# Reviewing a nanobody interface with CcmA

An aspartate stood out at this site, a negative charge in a loop just beyond a strand rich in isoleucine and leucine. It belonged to the target, the cell shape determination protein CcmA from Alphaproteobacteria. All structures and binding outcomes here were predicted by computer rather than measured.

Target sequence: MAEDKISILLSDVSIEGDLVEKDKIIVDAKISGDIKADDIEAHSNSSITGNITSKNAALGGKLKGNVNSDKIKIQKTAEIEGVLSQKTLAIEEGAKLKIKTETIK

Starting nanobody: QVQLQESGGGLVQPGGSLRLSCAASGFTIIDSVMSWVRQAPGEGREWVSSIGRSDDRTYYADSVKGRFTIARDNVKNTLYLLMDSLKSDDTAVYYCARHDGGVRPASWGQGTQVTVSS

The predicted pose of the binder on its target:
Amino acid sequence: MAEDKISILLSDVSIEGDLVEKDKIIVDAKISGDIKADDIEAHSNSSITGNITSKNAALGGKLKGNVNSDKIKIQKTAEIEGVLSQKTLAIEEGAKLKIKTETIK
Amino acid sequence: QVQLQESGGGLVQPGGSLRLSCAASGFTIIDSVMSWVRQAPGEGREWVSSIGRSDDRTYYADSVKGRFTIARDNVKNTLYLLMDSLKSDDTAVYYCARHDGGVRPASWGQGTQVTVSS
């Protein structure tokens, strides 16, 4: 129980520094730093400055930085600036993007 | 001291409904971010839902969105998870968790078993 592999970072959190989690990080908070996990869900009130490395990234908030993920889903509420490197990319109508995309093997 | 005690689990048919309760003591529930997390046999823990301080926002995993509702009763100091349209994939032990501003939840309940079976 005490060694849970899920980080849930909501409005009661503001972090300066890097986050590494094995399984999943859920964010609706302000993060300055890099994030690494298997799965990352950034909700509409999140604000991330830094780079994301994951297997899956669902992005619904503000992001300034690069994303290296096997699968990236950009949700309609997202505002993203940076380079996205992915195997697959899905973008919902409504997202605001200043991005370059690079398909990785 | 902080304590969380879940109840309301049980056996239910697919399509059925349950309401889980998490009675809280040692803190005022409206002042904390609260979550429901579940664990099926042989699986890792899966986030289900969260509710922000002062009920400012609710959050749901895609797998439960539209079917589950998180709520709390601040007079009874109790968190709820209302589960509708239950599926066999919802079978798990459900845990209530309290956040205190850290990266991970600070306190957990003992869990309540939900079994969805025909």
């Amino acid at each position: 129980m005490a060694e849970d592999k899920i980080s849930i970072l909501l409005s009661d959190v503001s972090i300066e520094g890097d986050l590494v989690e094995k399984d999943k990080i859920i964010v609706d908070a302000k993060i300055s730093g890099d994030i690494k996990a298997d799965d990352i869900e950034a909700h509409s009130n999140s604000s991330i400055t830094g780079n994301i490395t994951s297997k899956n990234a669902a992005l619904g908030g503000k992001l300034k930085g690069n994303v290296n993920s096997d699968k990236i889903k950009i949700q309609k509420t997202a505002e993203i600036e940076g380079v996205l490197s992915q195997k697959t990319l899905a973008i919902e109508e409504g997202a605001k993007l200043k991005i370059k995309t690079e398909t990785i093997k | 001291q902080v304590q969380l005690q879940e109840s309301g689990g049980g056996l239910v048919q697919p399509g059925g409904s349950l309401r889980l309760s998490c009675a809280a003591s040692g803190f005022t529930i409206i002042d904390s971010v609260m979550s429901w997390v579940r664990q099926a046999p042989g699986e890792g823990r899966e986030w289900v839902s969260s509710i922000g301080r002062s009920d400012d926002r609710t959050y749901y995993a895609d797998s439960v969105k539209g079917r589950f509702t998180i709520a709390r009763d601040n007079v009874k100091n109790t968190l709820y998870l209302l589960m509708d349209s239950l599926k066999s994939d919802d079978t798990a032990v459900y845990y209530c968790a309290r956040h205190d501003g850290g990266v991970r939840p600070a306190s957990w309940g003992q869990g309540t078993q939900v079994t969805v079976s025909s």

Numbering ran sequentially along each chain, without an antibody scheme. Each trial was built on and compared with the baseline, the best design up to that point.

## Trial 1: Ser50 to Tyr, Tyr59 to Asn, Gly101 to Phe

This variant was predicted to bind worse. In CDR2, Ser50 had grazed target Ile8 and Leu10, while Tyr59 lay against target Leu10 and His43 and hydrogen-bonded to Asp28. In CDR3, Gly101 had made a backbone hydrogen bond to target Asp12. The variant could not be placed reliably, leaving its contacts unknown.

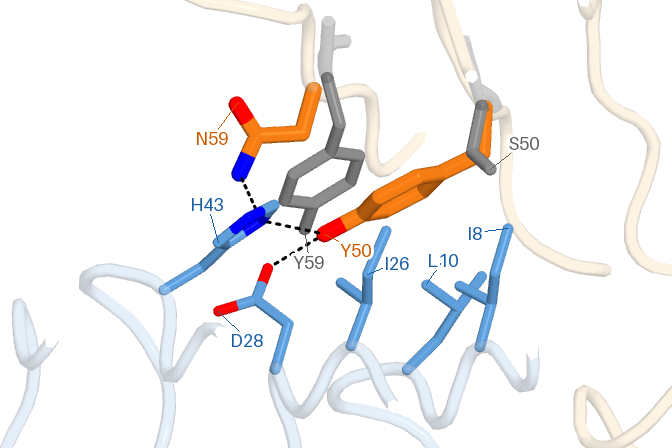
Ser50 to Tyr and Tyr59 to Asn near target Ile8, Leu10 and Asp28, with old side chains gray, new ones orange and target residues blue. The close-ups each come from a single predicted structure, whose polar contacts are dashed; the description keeps to bonds found in a majority of the models.

## Trial 2: Gly102 to Ile, Arg104 to Ser

These CDR3 replacements were expected to reduce affinity. Gly102 had brushed target Leu9 and Val13, and Arg104 had formed a salt bridge with target Glu21. No dependable pose emerged, but serine's lack of charge was a plausible cost.

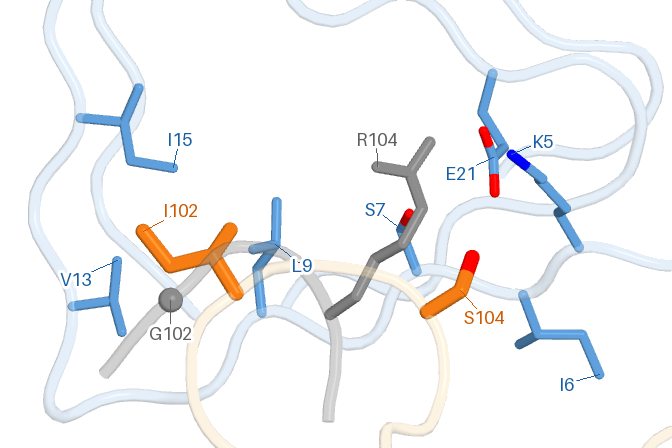
Gly102 to Ile and Arg104 to Ser near target Leu9, Val13 and Glu21.

## Trial 3: Tyr59 to Gln, Pro105 to Glu

The pair was predicted to diminish binding. It removed the ring covering target Leu10 and introduced a charge where CDR3's Pro105 had skimmed the hydrophobic target Ile6. Either could have hurt, though the new arrangement was uncertain.

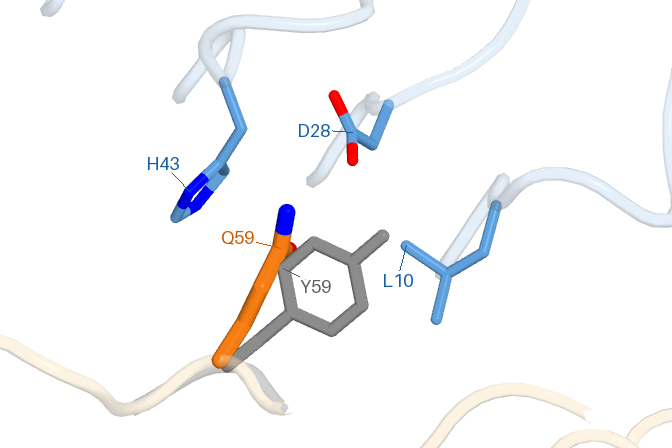
Tyr59 to Gln, overlaid on the earlier pose, near target Leu10, Asp28 and His43.

## Trial 4: Val33 to Trp, Ser35 to Tyr, Arg57 to Ser

Worse binding was predicted for this combination. In CDR1, Val33 had rested on target Leu10 and Asp12, and Ser35 had just reached target Ile8. CDR2's Arg57 had paired with target Asp28. Without a trustworthy pose, crowding by the two rings remained a guess.

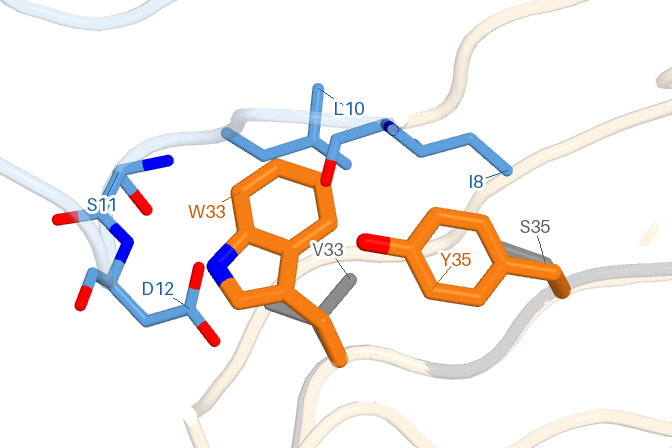
Val33 to Trp and Ser35 to Tyr near target Ile8, Leu10 and Asp12.

## Trial 5: Ser50 to Ile, Tyr59 to Phe

Together these were expected to reduce affinity. Phenylalanine lacked the hydroxyl for bonding to target Asp28, and isoleucine added bulk near target Ile8 and Leu10. The modelled complex was too uncertain to separate these possibilities.

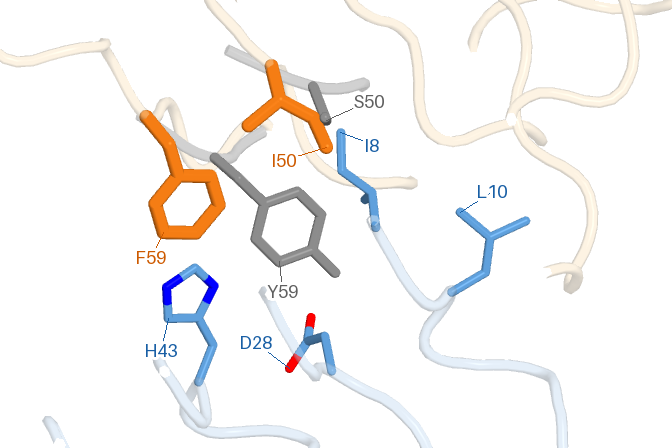
Ser50 to Ile and Tyr59 to Phe near target Ile8, Leu10 and Asp28.

## Trial 6: Val103 to Tyr

Predicted binding was essentially unchanged. Valine at this CDR3 position had contacted target Leu9. Tyrosine kept that contact, reached target Ile15 and formed a backbone hydrogen bond with target Ile8. The extra contacts brought no evident benefit, and valine stayed in the baseline.

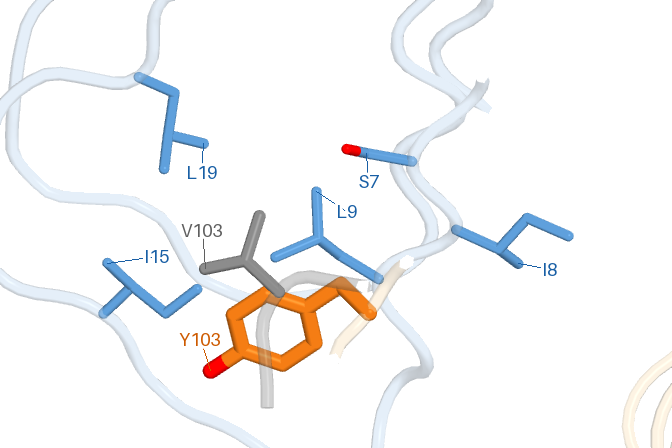
Val103 to Tyr near target Ile8, Leu9 and Ile15.

## Trial 7: Arg57 to Lys

This replacement was expected to leave affinity about the same. Arginine's salt bridge to target Asp28 and contact with target Asn45 gave way to a hydrogen bond with target Ser11. The exchange appeared roughly even and was not kept.

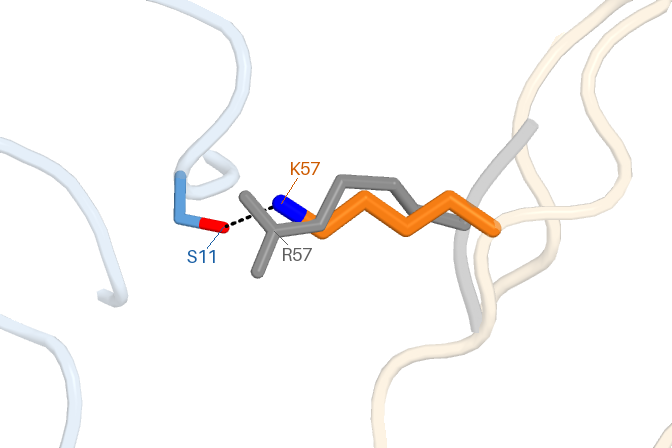
Arg57 to Lys near target Ser11, with the old binder overlaid on the new pose.

## Trial 8: Pro105 to Leu

Leucine was predicted to boost binding greatly. Where proline had only skimmed target Ile6, leucine nestled against target Ile6 and Ile8 and made a backbone-to-backbone hydrogen bond with Ile6. Proline has no amide hydrogen and restricts the backbone, so replacing it probably helped CDR3 pair with the target strand while covering its hydrophobic side chains.

Elsewhere, binder Arg45 gained a hydrogen bond to the backbone of target Met1, and binder Tyr59 gained one to target Asp12. Binder Glu46 came near the like-charged target Glu41. This design became the baseline.

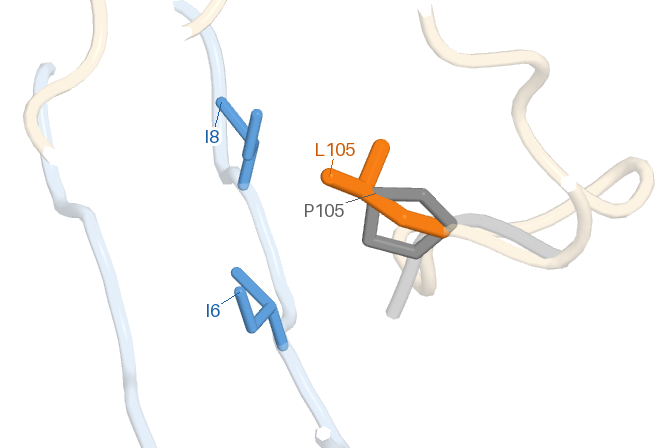
Pro105 to Leu near target Ile6 and Ile8, with the old binder overlaid on the new pose.

## Trial 9: Gly52 to Lys, Val103 to Tyr, Ala106 to Asp

The trio was expected to enhance affinity and was carried forward. In CDR2, Gly52 had lacked a steady contact, whereas lysine formed a salt bridge with target Asp12. Tyr103 kept the backbone bond to target Ile8 that valine had by then acquired, and extended its packing from target Leu9 to Val13 and Ile15.

Position 106 in CDR3 made no lasting contact either way, and binder Glu46 no longer sat near target Glu41. The salt bridge was an attractive explanation, but no replacement was isolated on this baseline.

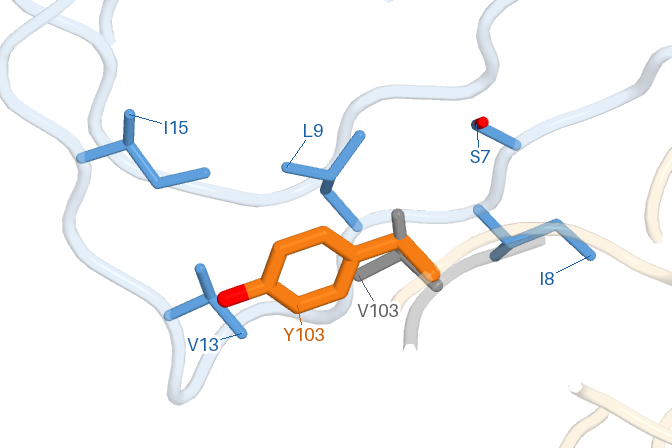
Val103 to Tyr near target Leu9, Val13 and Ile15.

## Trial 10: Ser35 to Leu, Ser50 to Arg

This design was predicted to bind far worse. Ser35 had lightly touched target Ile8, and Ser50 had settled against target Leu10. Larger side chains, one of them charged, may have fitted that hydrophobic patch poorly, although no reliable pose showed this.

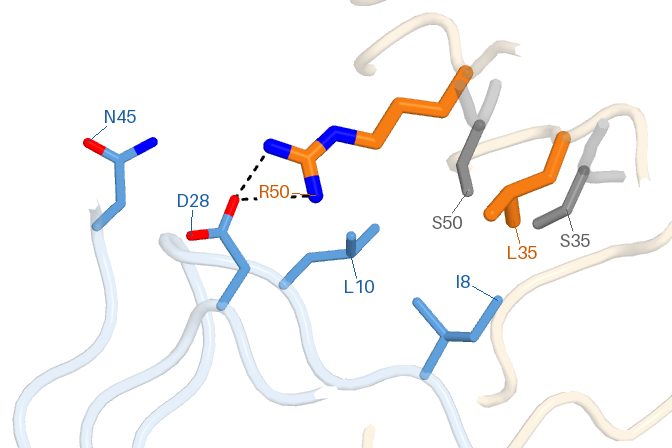
Ser35 to Leu and Ser50 to Arg near target Ile8 and Leu10.

## Trial 11: Val33 to Thr, Gly101 to Asn

These replacements were predicted to boost binding, and both entered the baseline. Position 33 only grazed target Leu10 before and after, and position 101 had no steady contact in either design, so their own contacts did not explain the gain. Binder Arg57 acquired a salt bridge with target Asp12, suggesting an indirect effect.

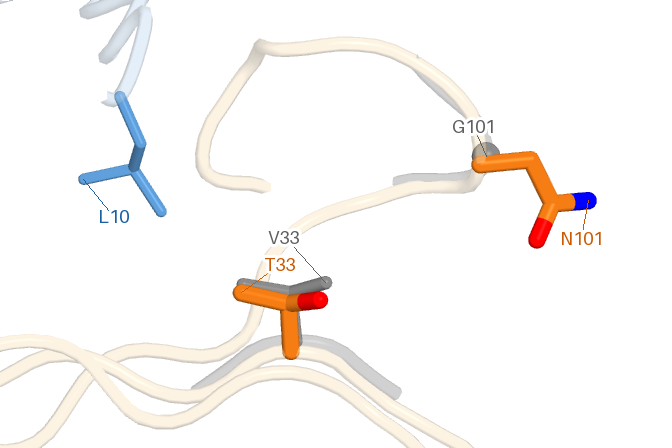
Val33 to Thr and Gly101 to Asn with target Leu10.

## Trial 12: Tyr59 to Leu, Tyr103 to Leu

Replacing both tyrosines was expected to reduce affinity sharply. Leu59 still met target Leu10 but lost the packing and hydrogen bond with target Asp12. Leu103 held on to target Ile8 and Leu9 but fell short of Val13 and Ile15. Binder framework residue Trp47 also lost its backbone hydrogen bond to target Glu41. Leucine apparently supplied hydrophobicity without tyrosine's reach or polar tip.

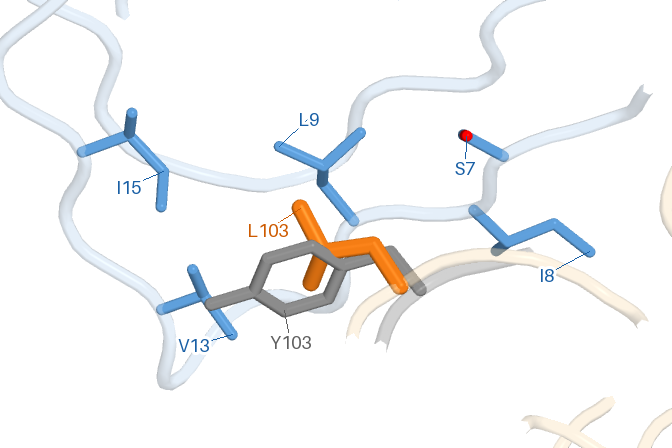
Tyr103 to Leu near target Leu9, Val13 and Ile15.

## Trial 13: Lys52 to Asn, Tyr59 to Ser, Tyr103 to Ser

The variant was predicted to bind worse. Asn52 offered target Asp12 a hydrogen bond in place of a salt bridge, and Ser59 made only glancing contacts. Ser103 lost target Val13 and Ile15 but kept the backbone bond with Ile8, which evidently needed no particular side chain. Binder Trp47's bond to target Glu41 disappeared.

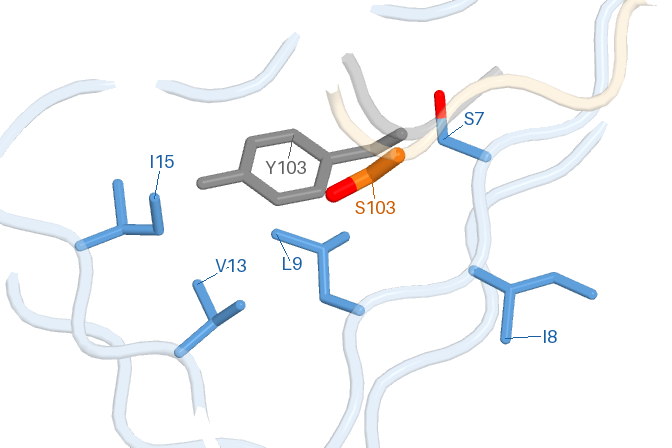
Tyr103 to Ser near target Ile8, Val13 and Ile15.

## Trial 14: Lys52 to Ile, His99 to Leu

This pair was predicted to diminish binding substantially. Ile52 leaned on target Leu10, and the salt bridges from binder positions 52 and 57 to target Asp12 both vanished. Binder Ser50 lost its packing on target Leu10 and binder Trp47 its bond to target Glu41, while binder Tyr59 gained contacts with target Ser11. CDR3's Leu99 met target Ile8 as histidine had, so the lost charge pairing seemed the likelier cause.

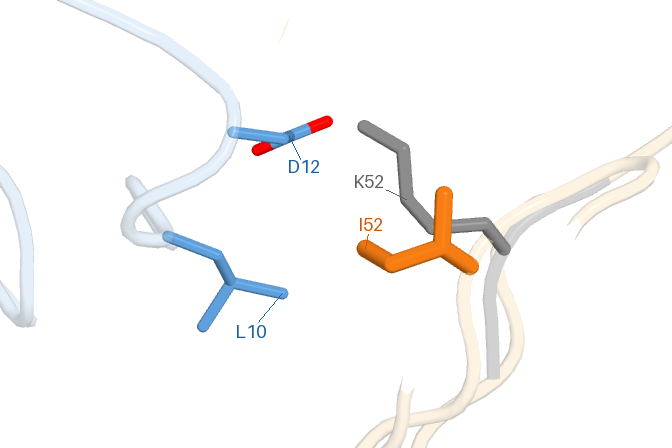
Lys52 to Ile near target Leu10 and Asp12.

## Trial 15: Ser50 to Thr, Arg104 to Gly, Leu105 to Tyr

Far worse binding was predicted. Thr50 preserved the contact with target Leu10, but Gly104 gave up the salt bridge to target Glu21. Tyr105 still covered target Ile6 and Ile8, without the backbone bond to Ile6. Binder His99 lost target Ile8, and binder Trp47 its bond to target Glu41. CDR3's hold on the strand had probably loosened, and new framework contacts with target Ile6 and Ser44 did not compensate.

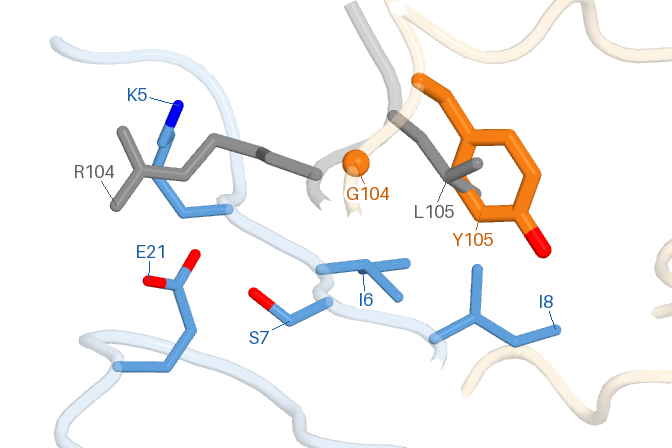
Arg104 to Gly and Leu105 to Tyr near target Ile6, Ile8 and Glu21.

## Trial 16: Tyr103 to Leu, Arg104 to Lys

These replacements were expected to reduce affinity. Leu103 lost target Val13 and Ile15, and Lys104 scarcely reached target Glu21 despite retaining a positive charge. Arginine's longer, forked side chain may have suited that gap better, though the two losses could not be separated.

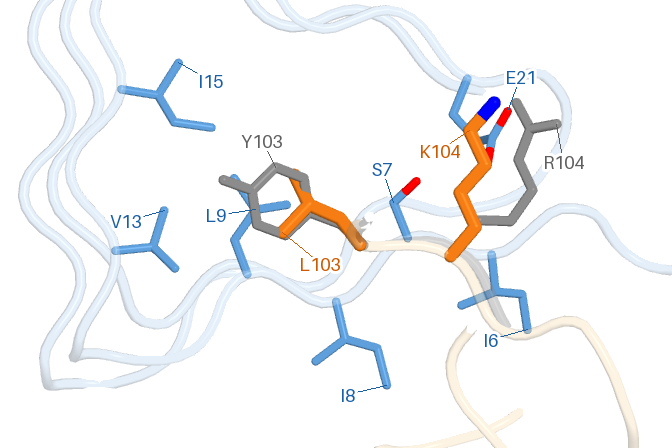
Tyr103 to Leu and Arg104 to Lys near target Val13, Ile15 and Glu21.

## The resulting design and what the predictions favored

The best design came from trial 11 and was predicted to bind far better than the start. It carried Val33 to Thr, Gly52 to Lys, Gly101 to Asn, Val103 to Tyr, Pro105 to Leu and Ala106 to Asp.

Final nanobody: QVQLQESGGGLVQPGGSLRLSCAASGFTIIDSTMSWVRQAPGEGREWVSSIKRSDDRTYYADSVKGRFTIARDNVKNTLYLLMDSLKSDDTAVYYCARHDNGYRLDSWGQGTQVTVSS

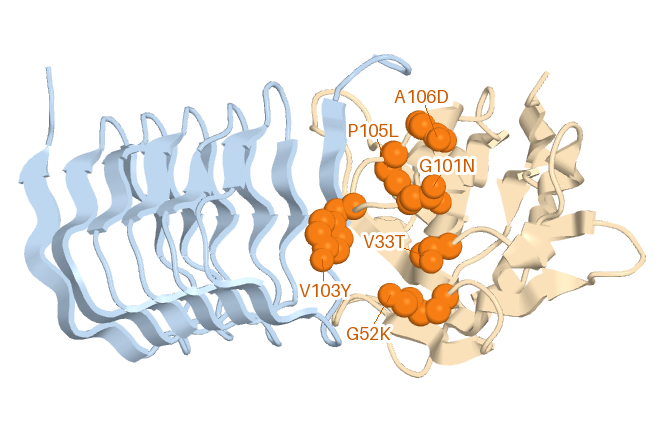
The final complex, with the target pale blue, the binder pale orange and side chains differing from the start as orange spheres.

The predictions favored a CDR3 backbone paired with target Ile6 and Ile8 through positions 105 and 103. Leucine at 105 was the only gain isolated to one replacement. Tyrosine at 103 covered target Leu9, Val13 and Ile15, although alone it had been neutral. Binder Trp47, His99 and Trp108 added packing along the same strand.

Around that core, they favored binder Lys52, Arg57 and Tyr59 facing target Asp12, binder Arg104 facing target Glu21, and small residues at binder positions 35 and 50. They disfavored proline at 105 and, on the evidence of combined replacements only, enlarging 35 or 50, replacing Tyr59 or Arg104, shortening Tyr103, or removing the charge at 52.